Designing an antibody Fv against the RelE toxin

The target is RelE from Pseudomonadota, the toxin of a bacterial toxin-antitoxin system.

Target sequence: MLFMHTVVETPEYLSAAKKAGMTDGEREAAVEFLANNPDAGDIIPGTGGCRKVRIAKEGKGKSGGYRVITFYTMEDEPVFLLTVISKGKQANLTAAQKSDLKKGKGK

Its site combines a basic surface, formed by strand residues K52, R54 and R67 and loop residue K87, with a loop carrying acidic D42 and nonpolar I43 and P45.

Starting Fv: VH: QVQLQQWGAGLLKPSETLSLTCAVYGGSFSSALWSWIRQPPGKGLEWIGEIDSSGSTNYNPSLKSRVTMSVDTSKNQFSLKVSSVTAADTAVYFCARWDQFDNVFDVWGKGTTVTVSS VL: QSVLTQPPSASGTPGQRVSISCSGSSSNIGLNNVWWYQQLPGTAPKLLIFDNNMRPSGVPDRFSGSKSGTSASLAISGLRSEDEADYYCAARGEDFSTKVFGTGTKVTVL

Backbone model:
Amino acid sequence: MLFMHTVVETPEYLSAAKKAGMTDGEREAAVEFLANNPDAGDIIPGTGGCRKVRIAKEGKGKSGGYRVITFYTMEDEPVFLLTVISKGKQANLTAAQKSDLKKGKGK
Amino acid sequence: QVQLQQWGAGLLKPSETLSLTCAVYGGSFSSALWSWIRQPPGKGLEWIGEIDSSGSTNYNPSLKSRVTMSVDTSKNQFSLKVSSVTAADTAVYFCARWDQFDNVFDVWGKGTTVTVSS
Amino acid sequence: QSVLTQPPSASGTPGQRVSISCSGSSSNIGLNNVWWYQQLPGTAPKLLIFDNNMRPSGVPDRFSGSKSGTSASLAISGLRSEDEADYYCAARGEDFSTKVFGTGTKVTVL
């Protein structure tokens, strides 16, 4: 790679990451991974193209961990980190959250 | 541990309506998507559709005109109807839970064999 | 493509490596992660691989998965008699809701 994408950690994401118990190391790993893999993850139906990206939890097996919710449209734009969920706290986005994500992207 | 138990009529004549029910034990009915998947004898798996606890559905486009799914949240049950059956509908029918965190079917019923005879 | 294509069979002797291909399109594997099921005779499928290459707890590390472009692959290293089963890949379609399964591969242990 001659360059990496800009990754934008939104205030909502940073708040959600703190509540989910993400360490500084885990957040840094997420940024590094997404800067090199901006279109990683599965698209979430009903969100207008947001993706759910697996980020490993330190010190445990890979079957758990975090799902960082991202938005990315094209090569010359940033990857936005919009929120994060973990299996022990919130296993899936609500319909309201999906609708809010659909309306609020692009910032 | 989530467990699925399924039942329904196993022998049908052409043009009848297939009706199957799946009961959910040991987990939250409202937190997942609930699916029916079928497997004709000696063949692969075919996804039929899914339903959430509000009754919202998505169906396989190739089957959509003949398929209806429903929920009974008071009993933690979901059901499948397939109208106008033919021999092509002969299969083992499974109910399954779709885990939206990992995007997989993680819990399966044991299957119900449905045979459509002439 | 409304189905993912797999070879109908694969075989090996104990200890060998067997690979199973899964061919899709830009409408399914090209857009979405891949998962794999093992199905023993007379039973429901059991999750083997998800998220292209992740093993759930309890699945031996001799099972591995990969994805490239519109195709995926499952490898079984150190083949054992208990691995004799049918194997299916799966992915979501372009609507991100419809689930598309592979045609299935019967693995025989010689």
């Amino acid at each position: 790679m001659l360059f990496m994408h800009t990754v934008v950690e939104t205030p909502e994401y940073l708040s959600a990451a703190k509540k989910a118990g993400m360490t500084d190391g885990e957040r840094e790993a997420a940024v590094e991974f997404l800067a090199n893999n901006p279109d990683a993850g599965d698209i979430i139906p009903g969100t207008g193209g947001c993706r759910k990206v697996r980020i490993a939890k330190e010190g445990k097996g890979k079957s758990g961990g975090y799902r960082v919710i991202t938005f990315y449209t094209m090569e010359d734009e940033p990857v936005f980190l919009l929120t994060v969920i973990s299996k022990g706290k919130q296993a899936n986005l609500t319909a309201a959250q999906k609708s809010d994500l659909k309306k609020g992207k692009g910032k | 541990q989530v467990q699925l138990q399924q039942w329904g009529a196993g022998l049908l004549k052409p043009s009848e309506t297939l009706s199957l029910t799946c009961a959910v034990y040991g987990g939250s009915f409202s937190s997942a998507l609930w699916s029916w998947i079928r497997q004709p004898p000696g063949k692969g798996l075919e996804w039929i559709g899914e339903i959430d606890s509000s009754g919202s559905t998505n169906y396989n486009p190739s089957l959509k005109s003949r398929v209806t799914m429903s929920v009974d949240t008071s009993k933690n049950q979901f059901s499948l109807k397939v109208s106008s059956v033919t021999a092509a509908d002969t299969a083992v029918y499974f109910c399954a839970r779709w885990d939206q965190f990992d995007n997989v079917f993680d819990v399966w019923g044991k299957g119900t064999t449905v045979t459509v005879s002439s | 493509q409304s189905v993912l294509t797999q070879p109908p069979s694969a075989s090996g002797t104990p200890g060998q490596r067997v690979s199973i291909s899964c061919s899709g399109s830009s409408s399914n594997i090209g857009l979405n992660n891949v998962w794999w099921y093992q199905q023993l005779p007379g039973t429901a499928p059991k999750l083997l691989i998800f998220d292209n290459n992740m093993r759930p707890s309890g699945v031996p590390d001799r099972f591995s998965g990969s994805k490239s472009g519109t195709s995926a692959s499952l490898a079984i290293s150190g083949l054992r008699s208990e691995d004799e089963a049918d194997y299916y890949c799966a992915a979501r379609g372009e609507d991100f809701s419809t689930k598309v399964f592979g045609t299935g591969t019967k693995v025989t242990v010689l």

Binder residues are marked heavy or light, and unmarked residues belong to the target. Numbering is sequential along each chain. Every structure and every effect on binding described here comes from computation, not experiment. Each variant is compared with the parent sequence, the best design up to that point.

1. Heavy F101D replaces a CDR-H3 residue that rests against R67, I85, S86, K87 and A91 and makes a backbone hydrogen bond to R67. With this change, binding is expected to fall far below that of the parent sequence. No reliable pose emerges. Despite the basic surroundings, a small carboxylate apparently cannot replace the ring's broad packing.

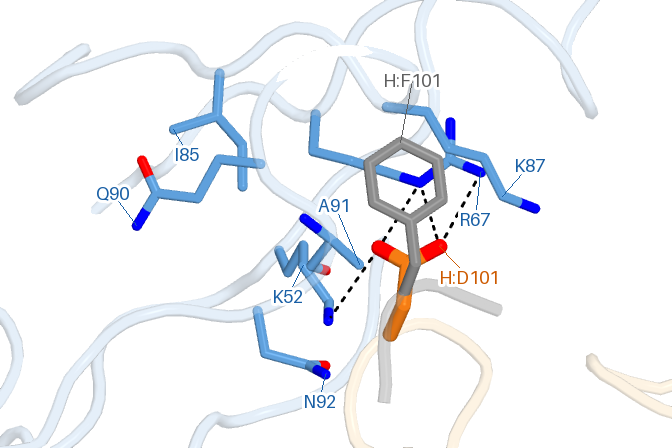
Heavy F101D beside R67, I85, K87 and A91, with the old side chain gray, the new one orange and target residues blue. Each close-up shows one of several predicted models, with close polar atoms joined by dashes; the description keeps to bonds found in a majority of the models.

2. Light F96Y adds a hydroxyl to a CDR-L3 ring lying against I43 and P45. Per the model, it probably leaves affinity about the same, and the parent sequence stays. Tyrosine keeps both contacts, suggesting that the hydroxyl is tolerated but adds little.

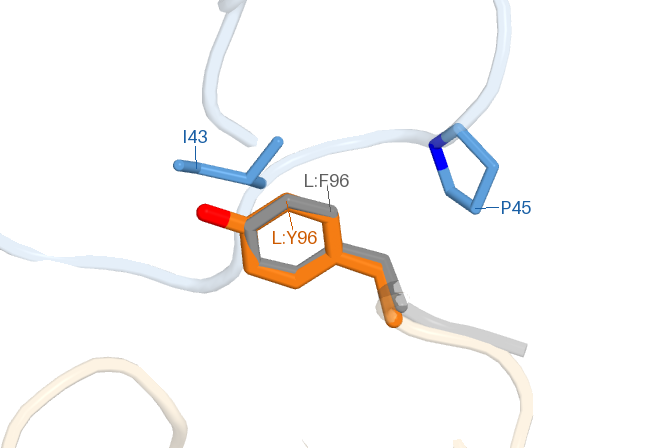
Light F96Y beside I43 and P45.

3. Heavy D102K/light N33I alters a CDR-H3 aspartate that forms salt bridges with R54, R67 and K87, and a CDR-L1 asparagine that touches and hydrogen-bonds to D42. Checked in silico, the pair looks like a large downgrade. The complex cannot be modelled confidently. Lysine probably repels the basic cluster, and isoleucine's side chain cannot hydrogen-bond, but their effects are not separated.

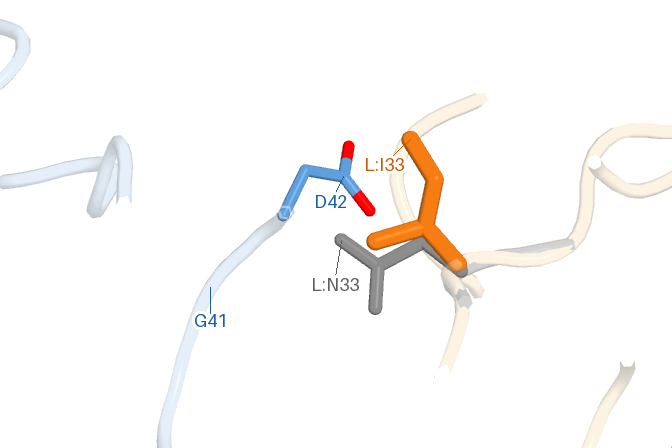
Light N33I near G41 and D42, laid onto the parent sequence's pose.

4. Light F50Y/D51L changes a framework residue that grazes R54 and a CDR-L2 aspartate close to the like charge of D42. As a result, predicted affinity drops sharply. There is no dependable pose to explain why; any relief of charge repulsion seems outweighed by the cost of one or both changes.

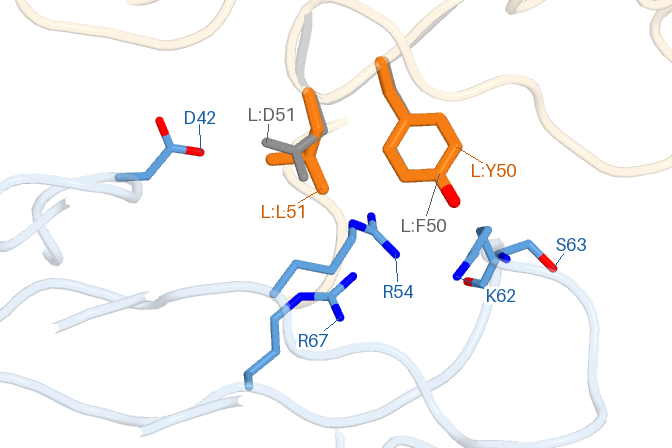
Light F50Y/D51L near D42, R54 and K62, laid onto the parent sequence's pose.

5. Heavy F101H puts a smaller, more polar ring in place of the phenylalanine lodged among R67, I85, S86, K87 and A91. It is predicted to be highly unfavorable for binding, and the pose is uncertain. Taken with the aspartate result, this suggests that the position needs hydrophobic bulk, which aromatic character alone does not supply.

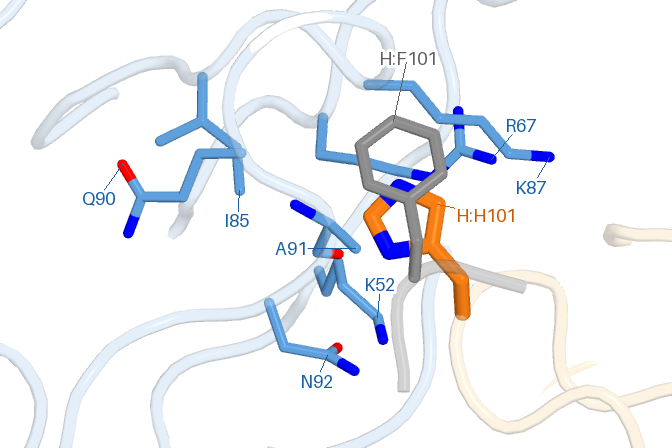
Heavy F101H beside R67, I85, K87 and A91.

6. Heavy Q100R replaces a CDR-H3 glutamine that touches and hydrogen-bonds to N92, with a backbone hydrogen bond to K52. Binding is expected to decrease greatly relative to the parent sequence. No convincing pose is found, but a longer, positive side chain plausibly fits poorly so near K52.

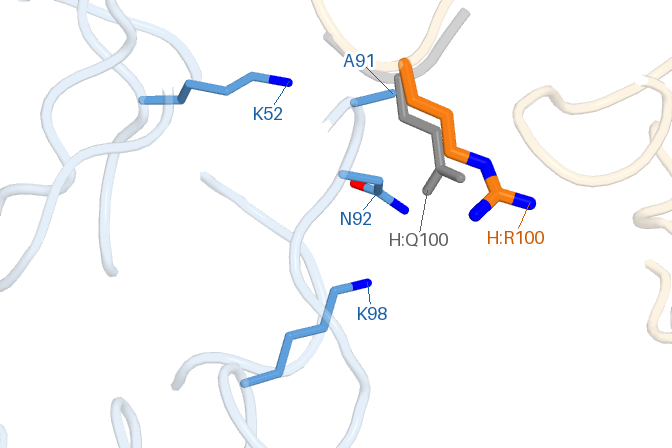
Heavy Q100R beside K52, A91 and N92.

7. Heavy N103R/light M54I changes a CDR-H3 asparagine hydrogen-bonded to D42 and a CDR-L2 methionine lying against R54 and K62. Per the model, this probably lowers affinity a great deal. The binder's placement is unresolved. Arginine may crowd the interface, or branched isoleucine may fit worse than flexible methionine.

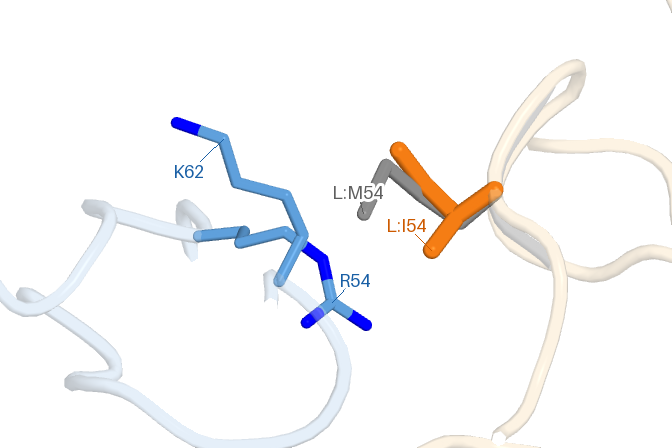
Light M54I near R54 and K62, laid onto the parent sequence's pose.

8. Light R92Y replaces a CDR-L3 arginine that packs against D42, forms a salt bridge with it and hydrogen-bonds to the I43 backbone. In silico this looks like an upgrade, and it joins the parent sequence. Tyrosine keeps only the D42 packing, and light F96 loses P45. However, heavy F101 now touches Y66, heavy N103 hydrogen-bonds to K52, and light L31 makes a backbone hydrogen bond to R51. A better fit across the interface may therefore outweigh the lost salt bridge.

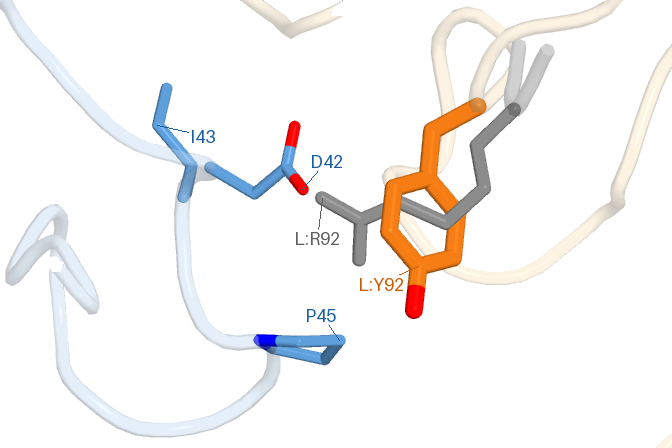
Light R92Y beside D42, I43 and P45.

9. Heavy N103R/light P56A changes the asparagine now bonded to both D42 and K52, plus a CDR-L2 proline with no lasting target contact. As a result, computed affinity falls steeply, and no trustworthy pose remains. Arginine may be too large and too positive beside K52. Both variants containing it fare badly, though neither tests it alone.

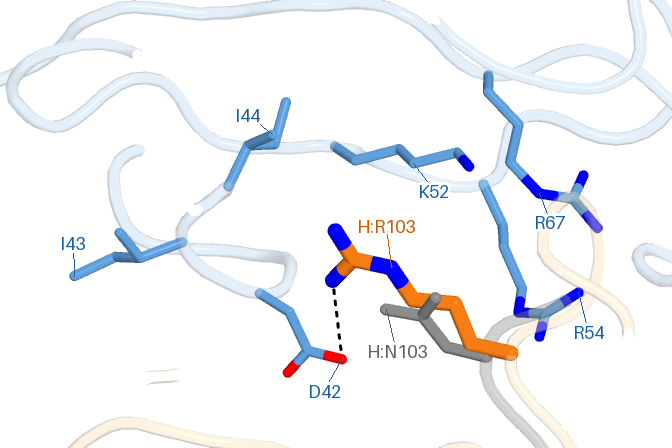
Heavy N103R beside D42, K52, R54 and R67.

10. Light N32K/Y92K replaces two residues that lean on D42, with the CDR-L1 asparagine also hydrogen-bonding to the I43 backbone. The pair is modelled as strongly unfavorable for binding, with no settled pose. Positive charge near D42 seems a poor substitute for side chains that fit the loop.

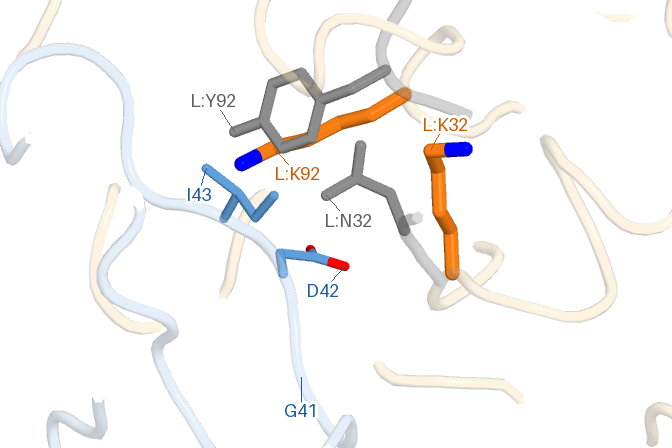
Light N32K/Y92K beside G41, D42 and I43.

11. Light N32H/F96H changes that same asparagine, which contacts D42 and the I43 backbone, and the phenylalanine resting on I43. Binding is expected to increase, and both changes are carried forward. Light H32 hydrogen-bonds to D42 and packs against D42 and I43, while light H96 keeps the I43 contact. Light N33 gains contact with G41, and light L31 loses its bond to R51. A ring that both packs and hydrogen-bonds plausibly suits this loop, although the gain belongs to the pair.

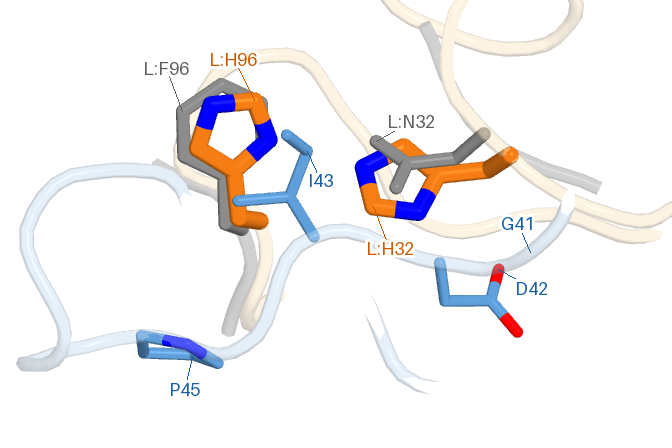
Light N32H/F96H beside D42, I43 and P45.

12. Light H32N/H96Y removes both histidines, the first contacting D42 and I43 and the second I43. Per the model, this probably lowers affinity. Light N32 bonds to the I43 backbone but does not engage D42, light Y96 still touches I43, and light L31 regains its R51 bond. The lost D42 contacts are a likely cost, though either change could contribute.

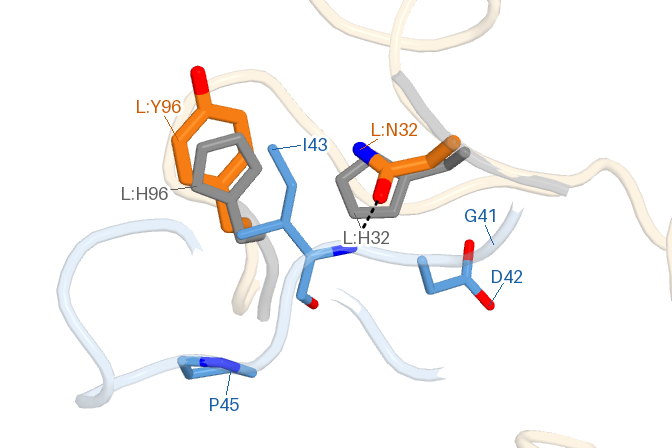
Light H32N/H96Y beside D42, I43 and P45.

13. Light L31N/D51L replaces a CDR-L1 leucine touching I43 and the aspartate that, although near D42, now packs against R54 and forms a salt bridge with it. Checked in silico, this looks like a downgrade. Light N31 keeps the packing and adds hydrogen bonds to R51 and the I43 backbone, while light L51 touches R54 without the bridge. Heavy D102 switches a salt bridge from R54 to R67, and heavy F101 trades its Y66 contact and A91 backbone bond for a backbone bond to K52. Losing charge partners for R54 may outweigh the added bonds.

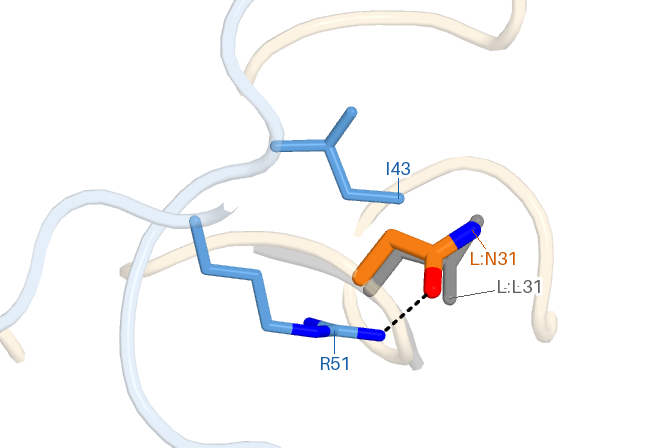
Light L31N beside I43 and R51.

14. Light H96V exchanges the histidine on I43 for a small, branched side chain. As a result, predicted affinity decreases. Valine touches both I43 and P45, and light L31 regains its R51 bond, but light H32 loses its hydrogen bond and packing with D42. A ring at light 96 may help hold neighboring residues against the target loop.

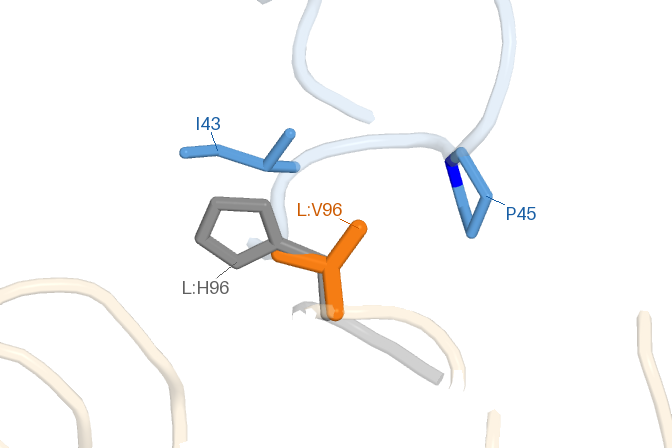
Light H96V beside I43 and P45.

15. Heavy S53A/light S97V changes a CDR-H2 serine with no consistent target contact and a CDR-L3 serine that only brushes P45. The pair is predicted to be favorable for binding and is kept. Light V97 now sits against P45, while heavy A53 still makes no stable contact. Nonpolar packing on the proline is the likelier explanation, but an indirect effect of the alanine cannot be excluded.

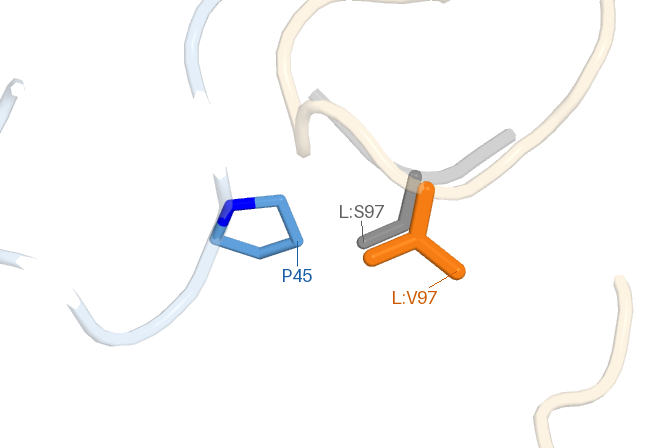
Light S97V beside P45.

The best design overall carries heavy S53A and light N32H/R92Y/F96H/S97V, and its predicted binding is far better than that of the starting Fv.

Final Fv: VH: QVQLQQWGAGLLKPSETLSLTCAVYGGSFSSALWSWIRQPPGKGLEWIGEIDASGSTNYNPSLKSRVTMSVDTSKNQFSLKVSSVTAADTAVYFCARWDQFDNVFDVWGKGTTVTVSS VL: QSVLTQPPSASGTPGQRVSISCSGSSSNIGLHNVWWYQQLPGTAPKLLIFDNNMRPSGVPDRFSGSKSGTSASLAISGLRSEDEADYYCAAYGEDHVTKVFGTGTKVTVL

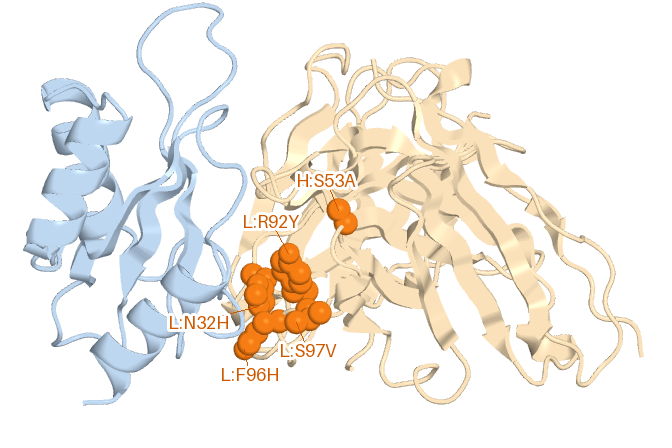
The whole final complex, with the target pale blue, the binder pale orange and side chains that differ from the start as orange spheres.

Against this target, the predictions favor a CDR-H3 that pairs hydrophobic bulk with well-placed polar groups: phenylalanine at heavy 101 against G65 to R67, I85 to K87 and A91, glutamine at heavy 100 for N92, aspartate at heavy 102 for R54 and K87, and asparagine at heavy 103 between D42 and K52. Light F50 and light D51 offer R54 further packing and negative charge. Along the loop from G41 to P45, the predictions favor close fit over added charge, with tyrosine at light 92, histidines at light 32 and 96, asparagine at light 33 and valine at light 97.

They disfavor smaller, polar residues at heavy 101, arginine at heavy 100 and valine at light 96. On the weaker evidence of paired changes, they also argue against positive charge at heavy 102 or 103, lysines at light 32 and 92, and loss of the acid at light 51.